Scientist: The target is the AlpA family phage regulatory protein from Parashewanella spongiae, and the binder is a nanobody. Residue numbers simply count along each chain as shown.
Target sequence: MTMKQSAIIASMLKKQQPERLIRITEMTVLLGIHRSTLNRRVKRKQFPKPKVGANNRTLGWPVSVYNKWLKQASD
Starting binder sequence: QVQLVESGGGLVQAGDSLRVSCAGSGFRFDDYRMGWFRQAPGKEREFVASIYTPKVIVYADSVRGRFTISRDNAESMMYLQMNSLKPEDTAVYYCAASSLFGGGVRSPGSYDYWGQGTQVTVSS

Here is the predicted structure of the unmutated complex.
């Protein structure tokens, strides 16, 4: 593997580095609400939708999405 | 149908504490951003505090550190604990609810429903 190829691969890996996801249980703690309330607020578009994986499984929220929402909710 | 009813106002001395309450009915309380506003005679209604969830709260600078907002969604109640009261805190205190979204947490125009108010008077 040449140094040029190594640099390209490193750049690709850095671009693909996943942001940490806040899982639904952690989000309920951060917000101080029950899961059913959180689900309802997502359905009503009062809170951002989480990332969803295979079989409609909720994966969670990127930290940046939560931080952006928090800033707007405090405005 | 939606009703907000404040209670707990009264006459107190400077330095005292007082707790005002807001009872909500006719809607699912935990779906709403709630807030307290106040209006002194001859002045415009001013923002006091807002609570979106028990952990997402905003205070006006003039009350930060002295007032504490909280909510009990199971009982459809919101509270404002007011400590270290000053004569400048004398006002009618209003409970407000926003079906929400968006900013404007400090703007009266962002709130859809209002209570009748409860008088708080702080004598020196």
């Amino acid at each position: 593997m040449t140094m040029k190829q190594s640099a390209i691969i490193a750049s690709m890996l850095k671009k693909q580095q996943p942001e940490r996801l806040i899982r639904i249980t952690e989000m309920t703690v951060l917000l101080g609400i029950h899961r059913s309330t959180l689900n309802r607020r997502v359905k009503r578009k009062q809170f951002p939708k989480p990332k969803v994986g295979a079989n409609n499984r909720t994966l969670g929220w990127p930290v940046s999405v939560y931080n952006k929402w928090l800033k707007q909710a405090s405005d | 149908q939606v009703q907000l009813v404040e209670s707990g106002g009264g006459l107190v001395q400077a330095g005292d504490s007082l707790r005002v309450s807001c009872a909500g009915s006719g809607f699912r309380f935990d779906d709403y951003r709630m807030g307290w506003f106040r209006q002194a005679p001859g002045k415009e209604r001013e923002f006091v505090a807002s609570i979106y969830t028990p952990k997402v709260i905003v205070y006006a600078d003039s009350v930060r550190g002295r007032f504490t907002i909280s909510r009990d969604n199971a009982e459809s109640m919101m509270y404002l604990q007011m400590n270290s009261l000053k004569p400048e805190d004398t006002a009618v205190y209003y409970c407000a609810a926003s079906s929400l979204f968006g900013g404007g947490v400090r703007s009266p125009g962002s709130y859809d429903y209002w209570g009748q108010g409860t008088q708080v008077t702080v004598s020196s």
Every structure and binding effect we discuss is computed by structure-based prediction; none has been measured. The starting binder is our first template. If I try D30→L in its CDR1, what outcome for predicted binding would you anticipate?

Colleague: A decline. In the template, the binder's D30 hydrogen-bonds T37 and forms a salt bridge with R40, both on the target, while its backbone hydrogen-bonds R41. The model gives no reliable pose for L30, so its new contacts can't be read. Leucine has neither charge nor hydrogen-bonding groups in its side chain, which probably costs it the T37 and R40 contacts. The template stays as it was.

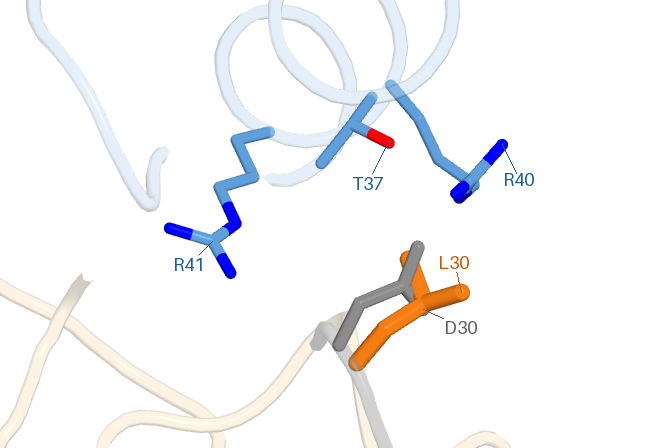
Close-up of D30→L, with the old side chain in gray, the new one in orange and target residues T37, R40 and R41 in blue. In every panel, a dashed line is a polar contact in that particular model; only those that persist from model to model count as bonds in the text.

Scientist: Next is Y52→K in CDR2. Should I expect it to leave predicted binding to the target intact, or change it?

Colleague: Change it, for the worse. Y52 lies against the target's R41 and W69, and its side chain hydrogen-bonds the backbone of Q46. Its own backbone also hydrogen-bonds R41. The pose with K52 is too uncertain to show what replaces these contacts. A likely problem is charge, since lysine puts a second positive group near R41. The template is unchanged.

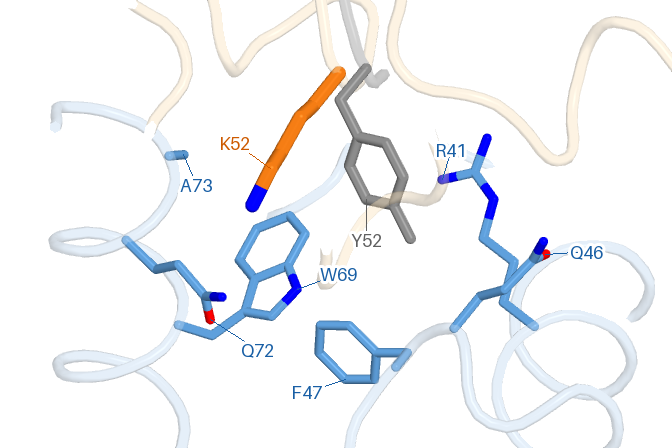
Close-up of Y52→K with target residues R41, Q46, F47, W69, Q72 and A73.

Scientist: One position along, T53→I. Does that variant lose predicted affinity for the target?

Colleague: Yes, affinity is predicted to be lost. The side chain of T53 hydrogen-bonds the backbone of the target's L31 and also rests against L31 and I33. Isoleucine is greasy enough for such neighbors but has no hydroxyl, so the hydrogen bond is probably what it misses. No dependable pose is available to confirm that. We keep the template.

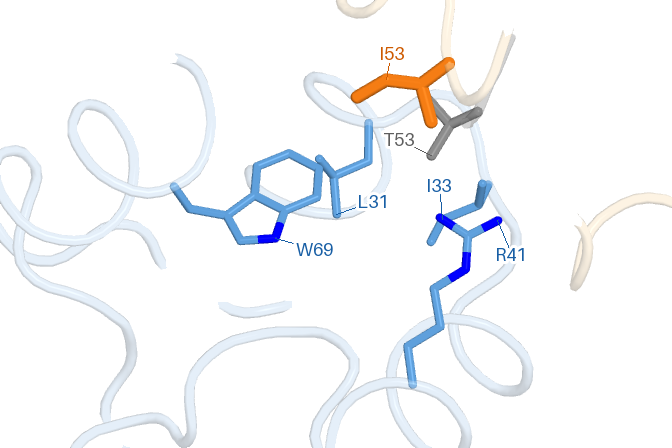
Close-up of T53→I with target residues L31, I33, R41 and W69.

Scientist: Now three mutations together: D30→E in CDR1, with L100→Y and Y111→W in CDR3. Does the combination strengthen or weaken the predicted complex?

Colleague: Weakens it. D30 has the contacts to T37, R40 and R41 we covered, whereas L100 only grazes the target's Q46 and Y111 has no steady contact. The variant's pose is unclear, so the contacts don't explain the result. E30 keeps the negative charge on a longer side chain, but the drop can't be pinned on any one of the three. The template stands.

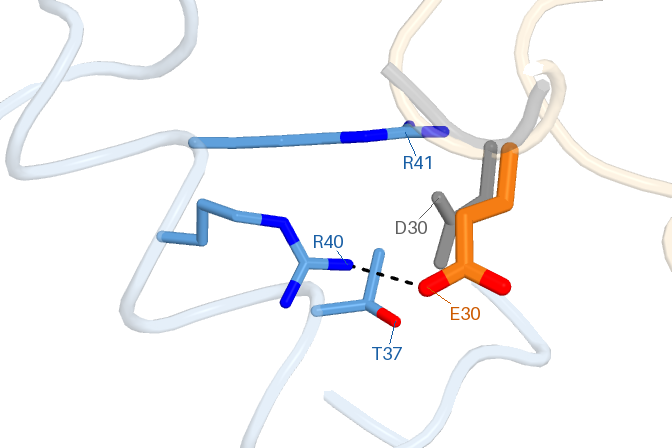
Close-up of D30→E with target residues T37, R40 and R41.

Scientist: Then a pair, Y32→F in CDR1 and T53→S in CDR2. What outcome for binding would you anticipate?

Colleague: A predicted improvement. Y32 has no steady target contact, and F32 makes only a marginal one with R41. S53 keeps the hydrogen bond to the backbone of L31 but gives up threonine's packing on L31 and I33. Both serine and threonine have the needed hydroxyl, which may be why the swap is tolerated. The contacts don't show where the gain comes from, or which mutation brings it. Both carry forward into the new template.

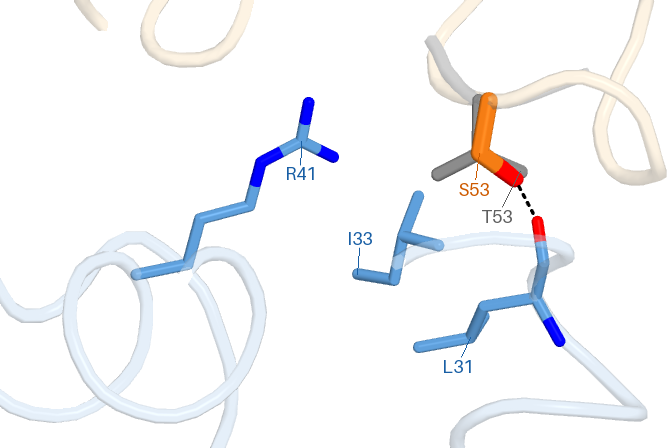
Close-up of T53→S with target residues L31, I33 and R41.

Scientist: On that template, D31→E in CDR1. Should I expect predicted binding to stay intact, or change?

Colleague: Change, for the worse. D31 forms salt bridges with the target's R40 and R44 and packs on R40. E31 keeps both salt bridges, packs on R44 instead, and gains a backbone hydrogen bond to Q46. Next door, though, D30 loses its hydrogen bond to T37. The charge is the same, so glutamate's extra length may be what disturbs this corner. D31 stays in the template.

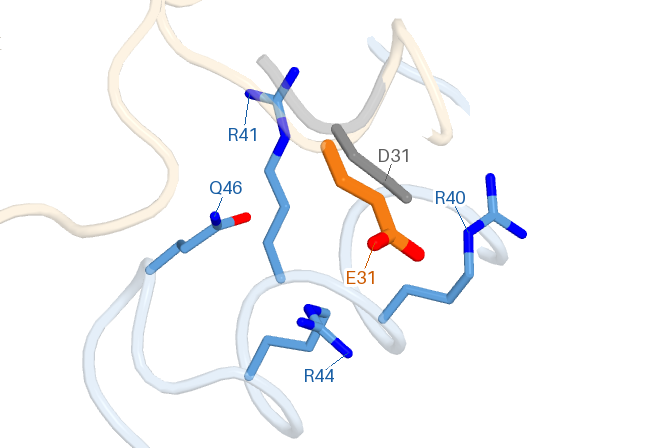
Close-up of D31→E with target residues R40, R41, R44 and Q46.

Scientist: Another triple: Y52→V and V58→N in CDR2, plus F101→S in CDR3. Does this variant lose predicted affinity?

Colleague: Yes, and by a large margin. Y52 still has its contacts with R41, W69 and Q46, V58 packs on the target's S74, and F101 packs on Q46. Two of the mutations replace an aromatic side chain with a much smaller one, so lost contact surface is a plausible reason. The pose is unreliable, however, and the three effects can't be separated. None is kept.

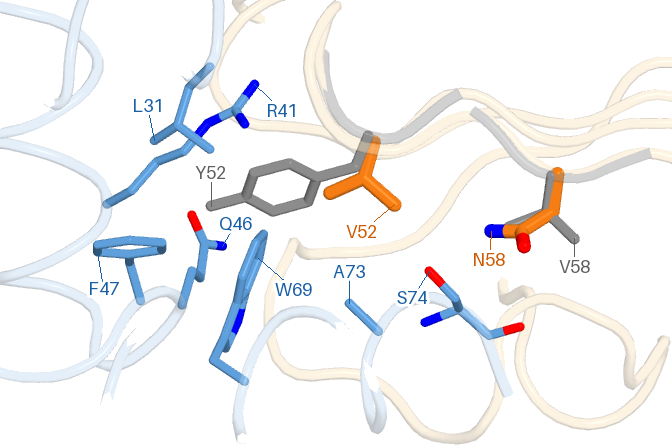
Close-up of Y52→V and V58→N, laid onto the earlier design's pose, with target residues L31, R41, Q46, F47, W69, A73 and S74.

Scientist: And Y52→I with V58→N in CDR2 and V105→I in CDR3? Does that strengthen or weaken the predicted complex?

Colleague: Strengthens it. I52 keeps the backbone hydrogen bond to R41 and packs on W69 and A73, though tyrosine's bond to the backbone of Q46 is gone. N58 only brushes S74, while I105 now packs on it. Elsewhere, K55 gains packing on G32, F101 gains packing on R41, and R106 hydrogen-bonds the backbone of S74. D31 loses its packing on R40, and V56 its packing on W69. Isoleucine's larger greasy surface at 105 may help, but the gain belongs to the trio. All three join the template.

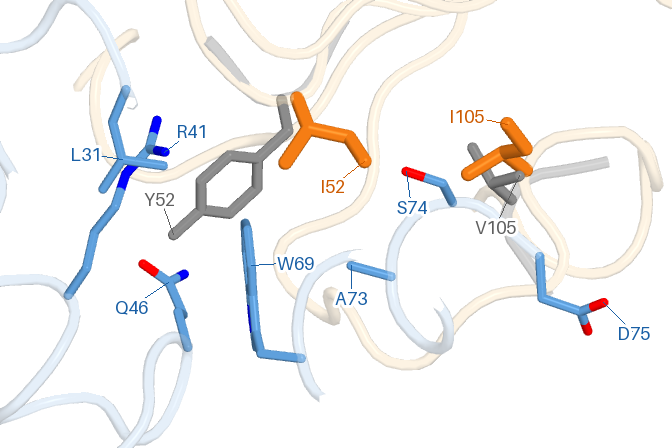
Close-up of Y52→I and V105→I with target residues L31, R41, Q46, W69, A73, S74 and D75.

Scientist: With those in place, F101→Y in CDR3. What outcome would you anticipate?

Colleague: A large predicted decline. F101 packs on the target's R41 and Q46. Tyrosine is still aromatic and adds just one hydroxyl, so that polar group is probably unwelcome here. With no trustworthy pose for Y101, the contacts can't say why. F101 remains in the template.

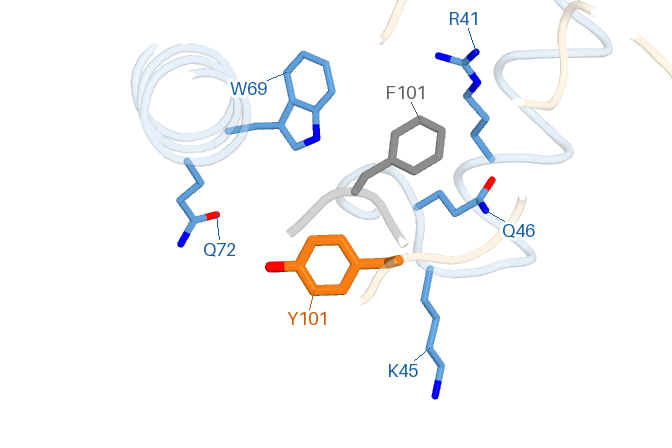
Close-up of F101→Y with target residues R41, K45, Q46, W69 and Q72.

Scientist: Suppose F101→Y comes with I105→V, also in CDR3. Should I expect predicted binding to stay intact, or change?

Colleague: Change, much for the worse. F101 has the same R41 and Q46 packing to lose, and I105 packs on S74. Since F101→Y alone is also predicted to be far worse, it may account for most of this. The pose is again unclear, and the pair says little about valine at 105. Neither mutation is adopted.

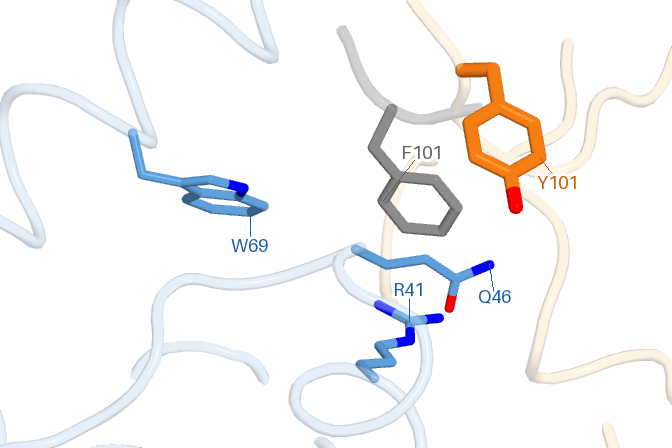
Close-up of F101→Y, laid onto the earlier design's pose, with target residues R41, Q46 and W69.

Scientist: N58→V would restore the starting residue in CDR2. Does that variant lose predicted affinity?

Colleague: Yes, affinity is predicted to drop. V58 actually packs on S74, which N58 barely reaches. But D31 loses its packing on R44 and its backbone hydrogen bond to Q46, and I52 loses its backbone hydrogen bond to R41. Asparagine's polarity may also suit S74 better than a greasy valine. The template keeps N58.

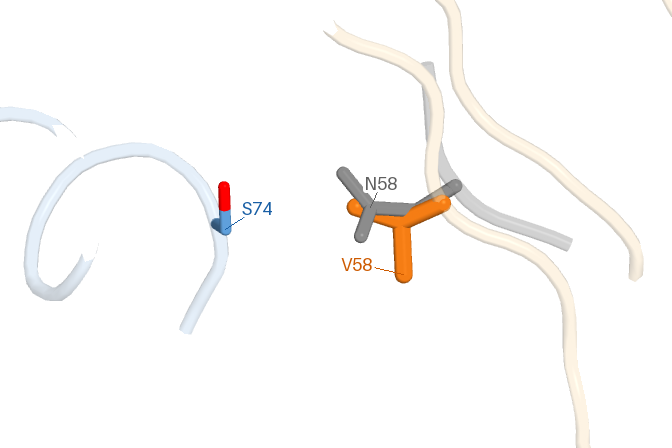
Close-up of N58→V with target residue S74.

Scientist: Three at once again: D31→M in CDR1, N58→Y in CDR2 and R106→Q in CDR3. Does this strengthen or weaken the predicted complex?

Colleague: Weakens it severely. D31 has a salt bridge with R40, packing on R44 and a backbone hydrogen bond to Q46. N58 lightly touches S74, and R106 hydrogen-bonds the backbone of S74. Methionine is uncharged and can't form a salt bridge with an arginine, a likely part of the trouble. The pose is too uncertain to divide the blame. The template is unchanged.

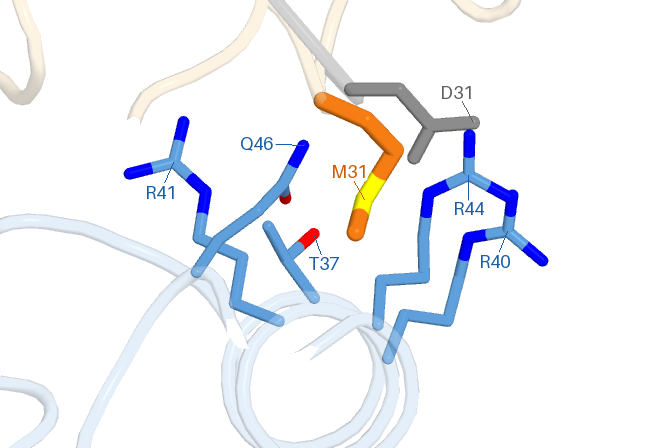
Close-up of D31→M, laid onto the earlier design's pose, with target residues T37, R40, R41, R44 and Q46.

Scientist: S53→T would put the original threonine back in CDR2. What outcome would you anticipate?

Colleague: A predicted improvement. T53 keeps the hydrogen bond to the backbone of L31 and regains packing on L31 and I33, probably thanks to its extra methyl group. D31 now packs on R40, V56 on W69 and N58 on S74. In exchange, D31 loses its R44 packing and Q46 hydrogen bond, and F101 its R41 packing. T53 enters the template.

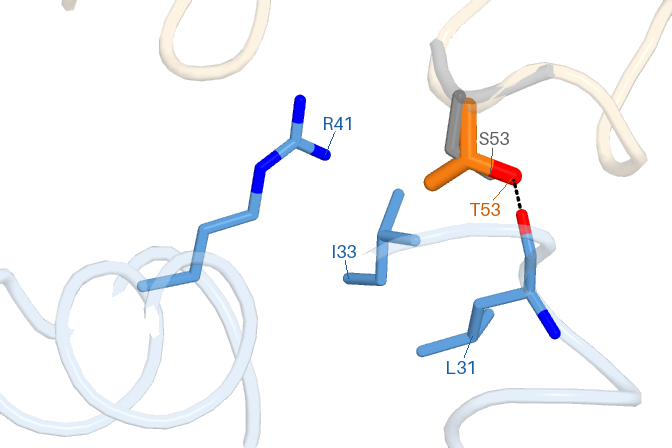
Close-up of S53→T with target residues L31, I33 and R41.

Scientist: From there, R28→S in CDR1, V56→P in CDR2 and S99→R in CDR3. Should I expect predicted binding to stay intact, or change?

Colleague: Change, for the worse. R28 packs on R40 despite their like charges, and S28 has no steady contact. P56 trades V56's packing on L70 for A73 while keeping W69. R99 keeps the backbone hydrogen bond to Q46 but sits near R44, where like charges may repel. D31, T53 and P54 gain contacts, while D30 loses its T37 hydrogen bond and I52 loses its R41 hydrogen bond and W69 packing. No single mutation can be blamed. The template stays.

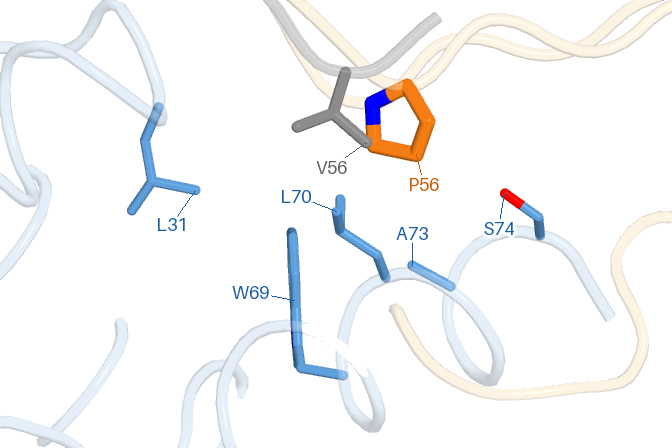
Close-up of V56→P with target residues L31, W69, L70, A73 and S74.

Scientist: What about D30→E in CDR1 with T53→V and K55→V in CDR2? Does that variant lose predicted affinity?

Colleague: Yes, a great deal. D30 contacts T37 and R41, T53 holds L31 and I33, and K55 packs on L30 and L31 and shares a backbone-to-backbone hydrogen bond with L31. Valine at 53 lacks the hydroxyl that reaches L31's backbone, which probably hurts. The pose is unreliable and the three shares are unknown. None is carried forward.

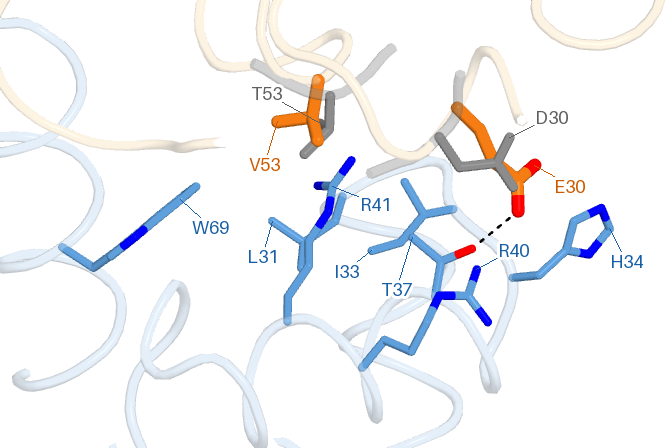
Close-up of D30→E and T53→V with target residues L31, I33, H34, T37, R40, R41 and W69.

Scientist: Last, three neighbors in CDR3: G104→L, I105→R and R106→F. Does this strengthen or weaken the predicted complex?

Colleague: Weakens it badly. I105 packs on S74, while G104 and R106 barely meet the target around S74 and D75. Swapping greasy I105 for a charged arginine may forfeit that packing, but all three mutations change size or character together, and no clear pose separates them. The template survives intact.

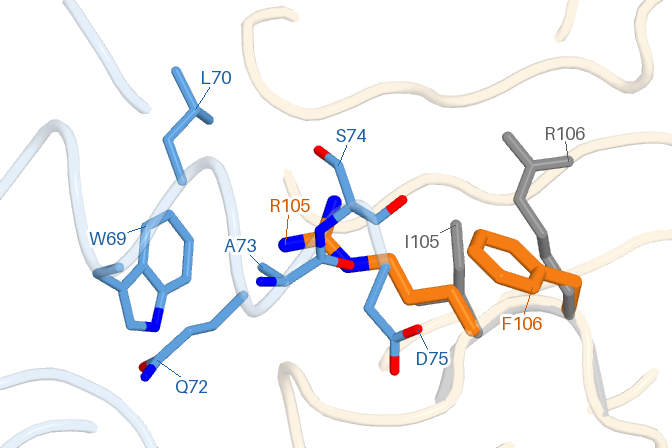
Close-up of I105→R and R106→F, laid onto the earlier design's pose, with target residues W69, L70, Q72, A73, S74 and D75.

Scientist: Which design is best overall, then?

Colleague: The one completed by S53→T. It differs from the start by Y32→F, Y52→I, V58→N and V105→I, and is predicted to bind far better, with moderate confidence in its interface.
Final binder sequence: QVQLVESGGGLVQAGDSLRVSCAGSGFRFDDFRMGWFRQAPGKEREFVASIITPKVINYADSVRGRFTISRDNAESMMYLQMNSLKPEDTAVYYCAASSLFGGGIRSPGSYDYWGQGTQVTVSS

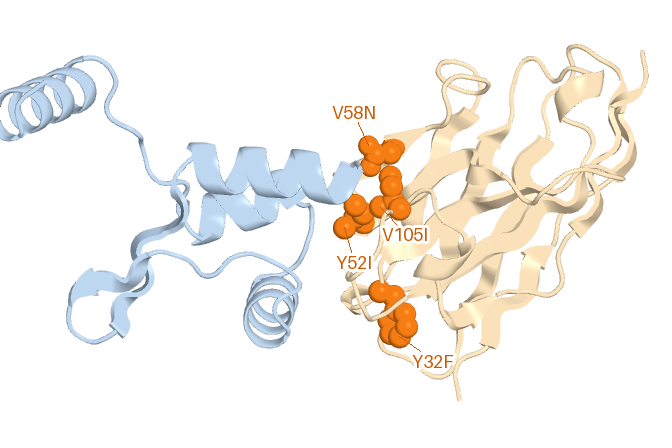
The whole final complex, with the target in pale blue, the binder in pale orange and the side chains that differ from the start as orange spheres.

Scientist: So what does this target want from a binder?

Colleague: The predictions favor acidic side chains in CDR1 facing the target's arginines. Aspartate is the choice at 30 and 31: leucine at 30 and glutamate at 31 each look worse alone, while glutamate at 30 appears only in losing combinations.

In CDR2, position 53 needs a hydroxyl for L31's backbone, and threonine beats serine in the later template. At 52, avoid lysine near R41; isoleucine does well, but only as part of a trio. Asparagine is favored over valine at 58, beside S74.

In CDR3, keep phenylalanine at 101, since even tyrosine is predicted to be far worse. Isoleucine at 105 looks suitable for packing on S74, though its own contribution is never isolated. Nor is that of F32, or of any change at 28, 55, 56 or 99, so treat those positions as open questions.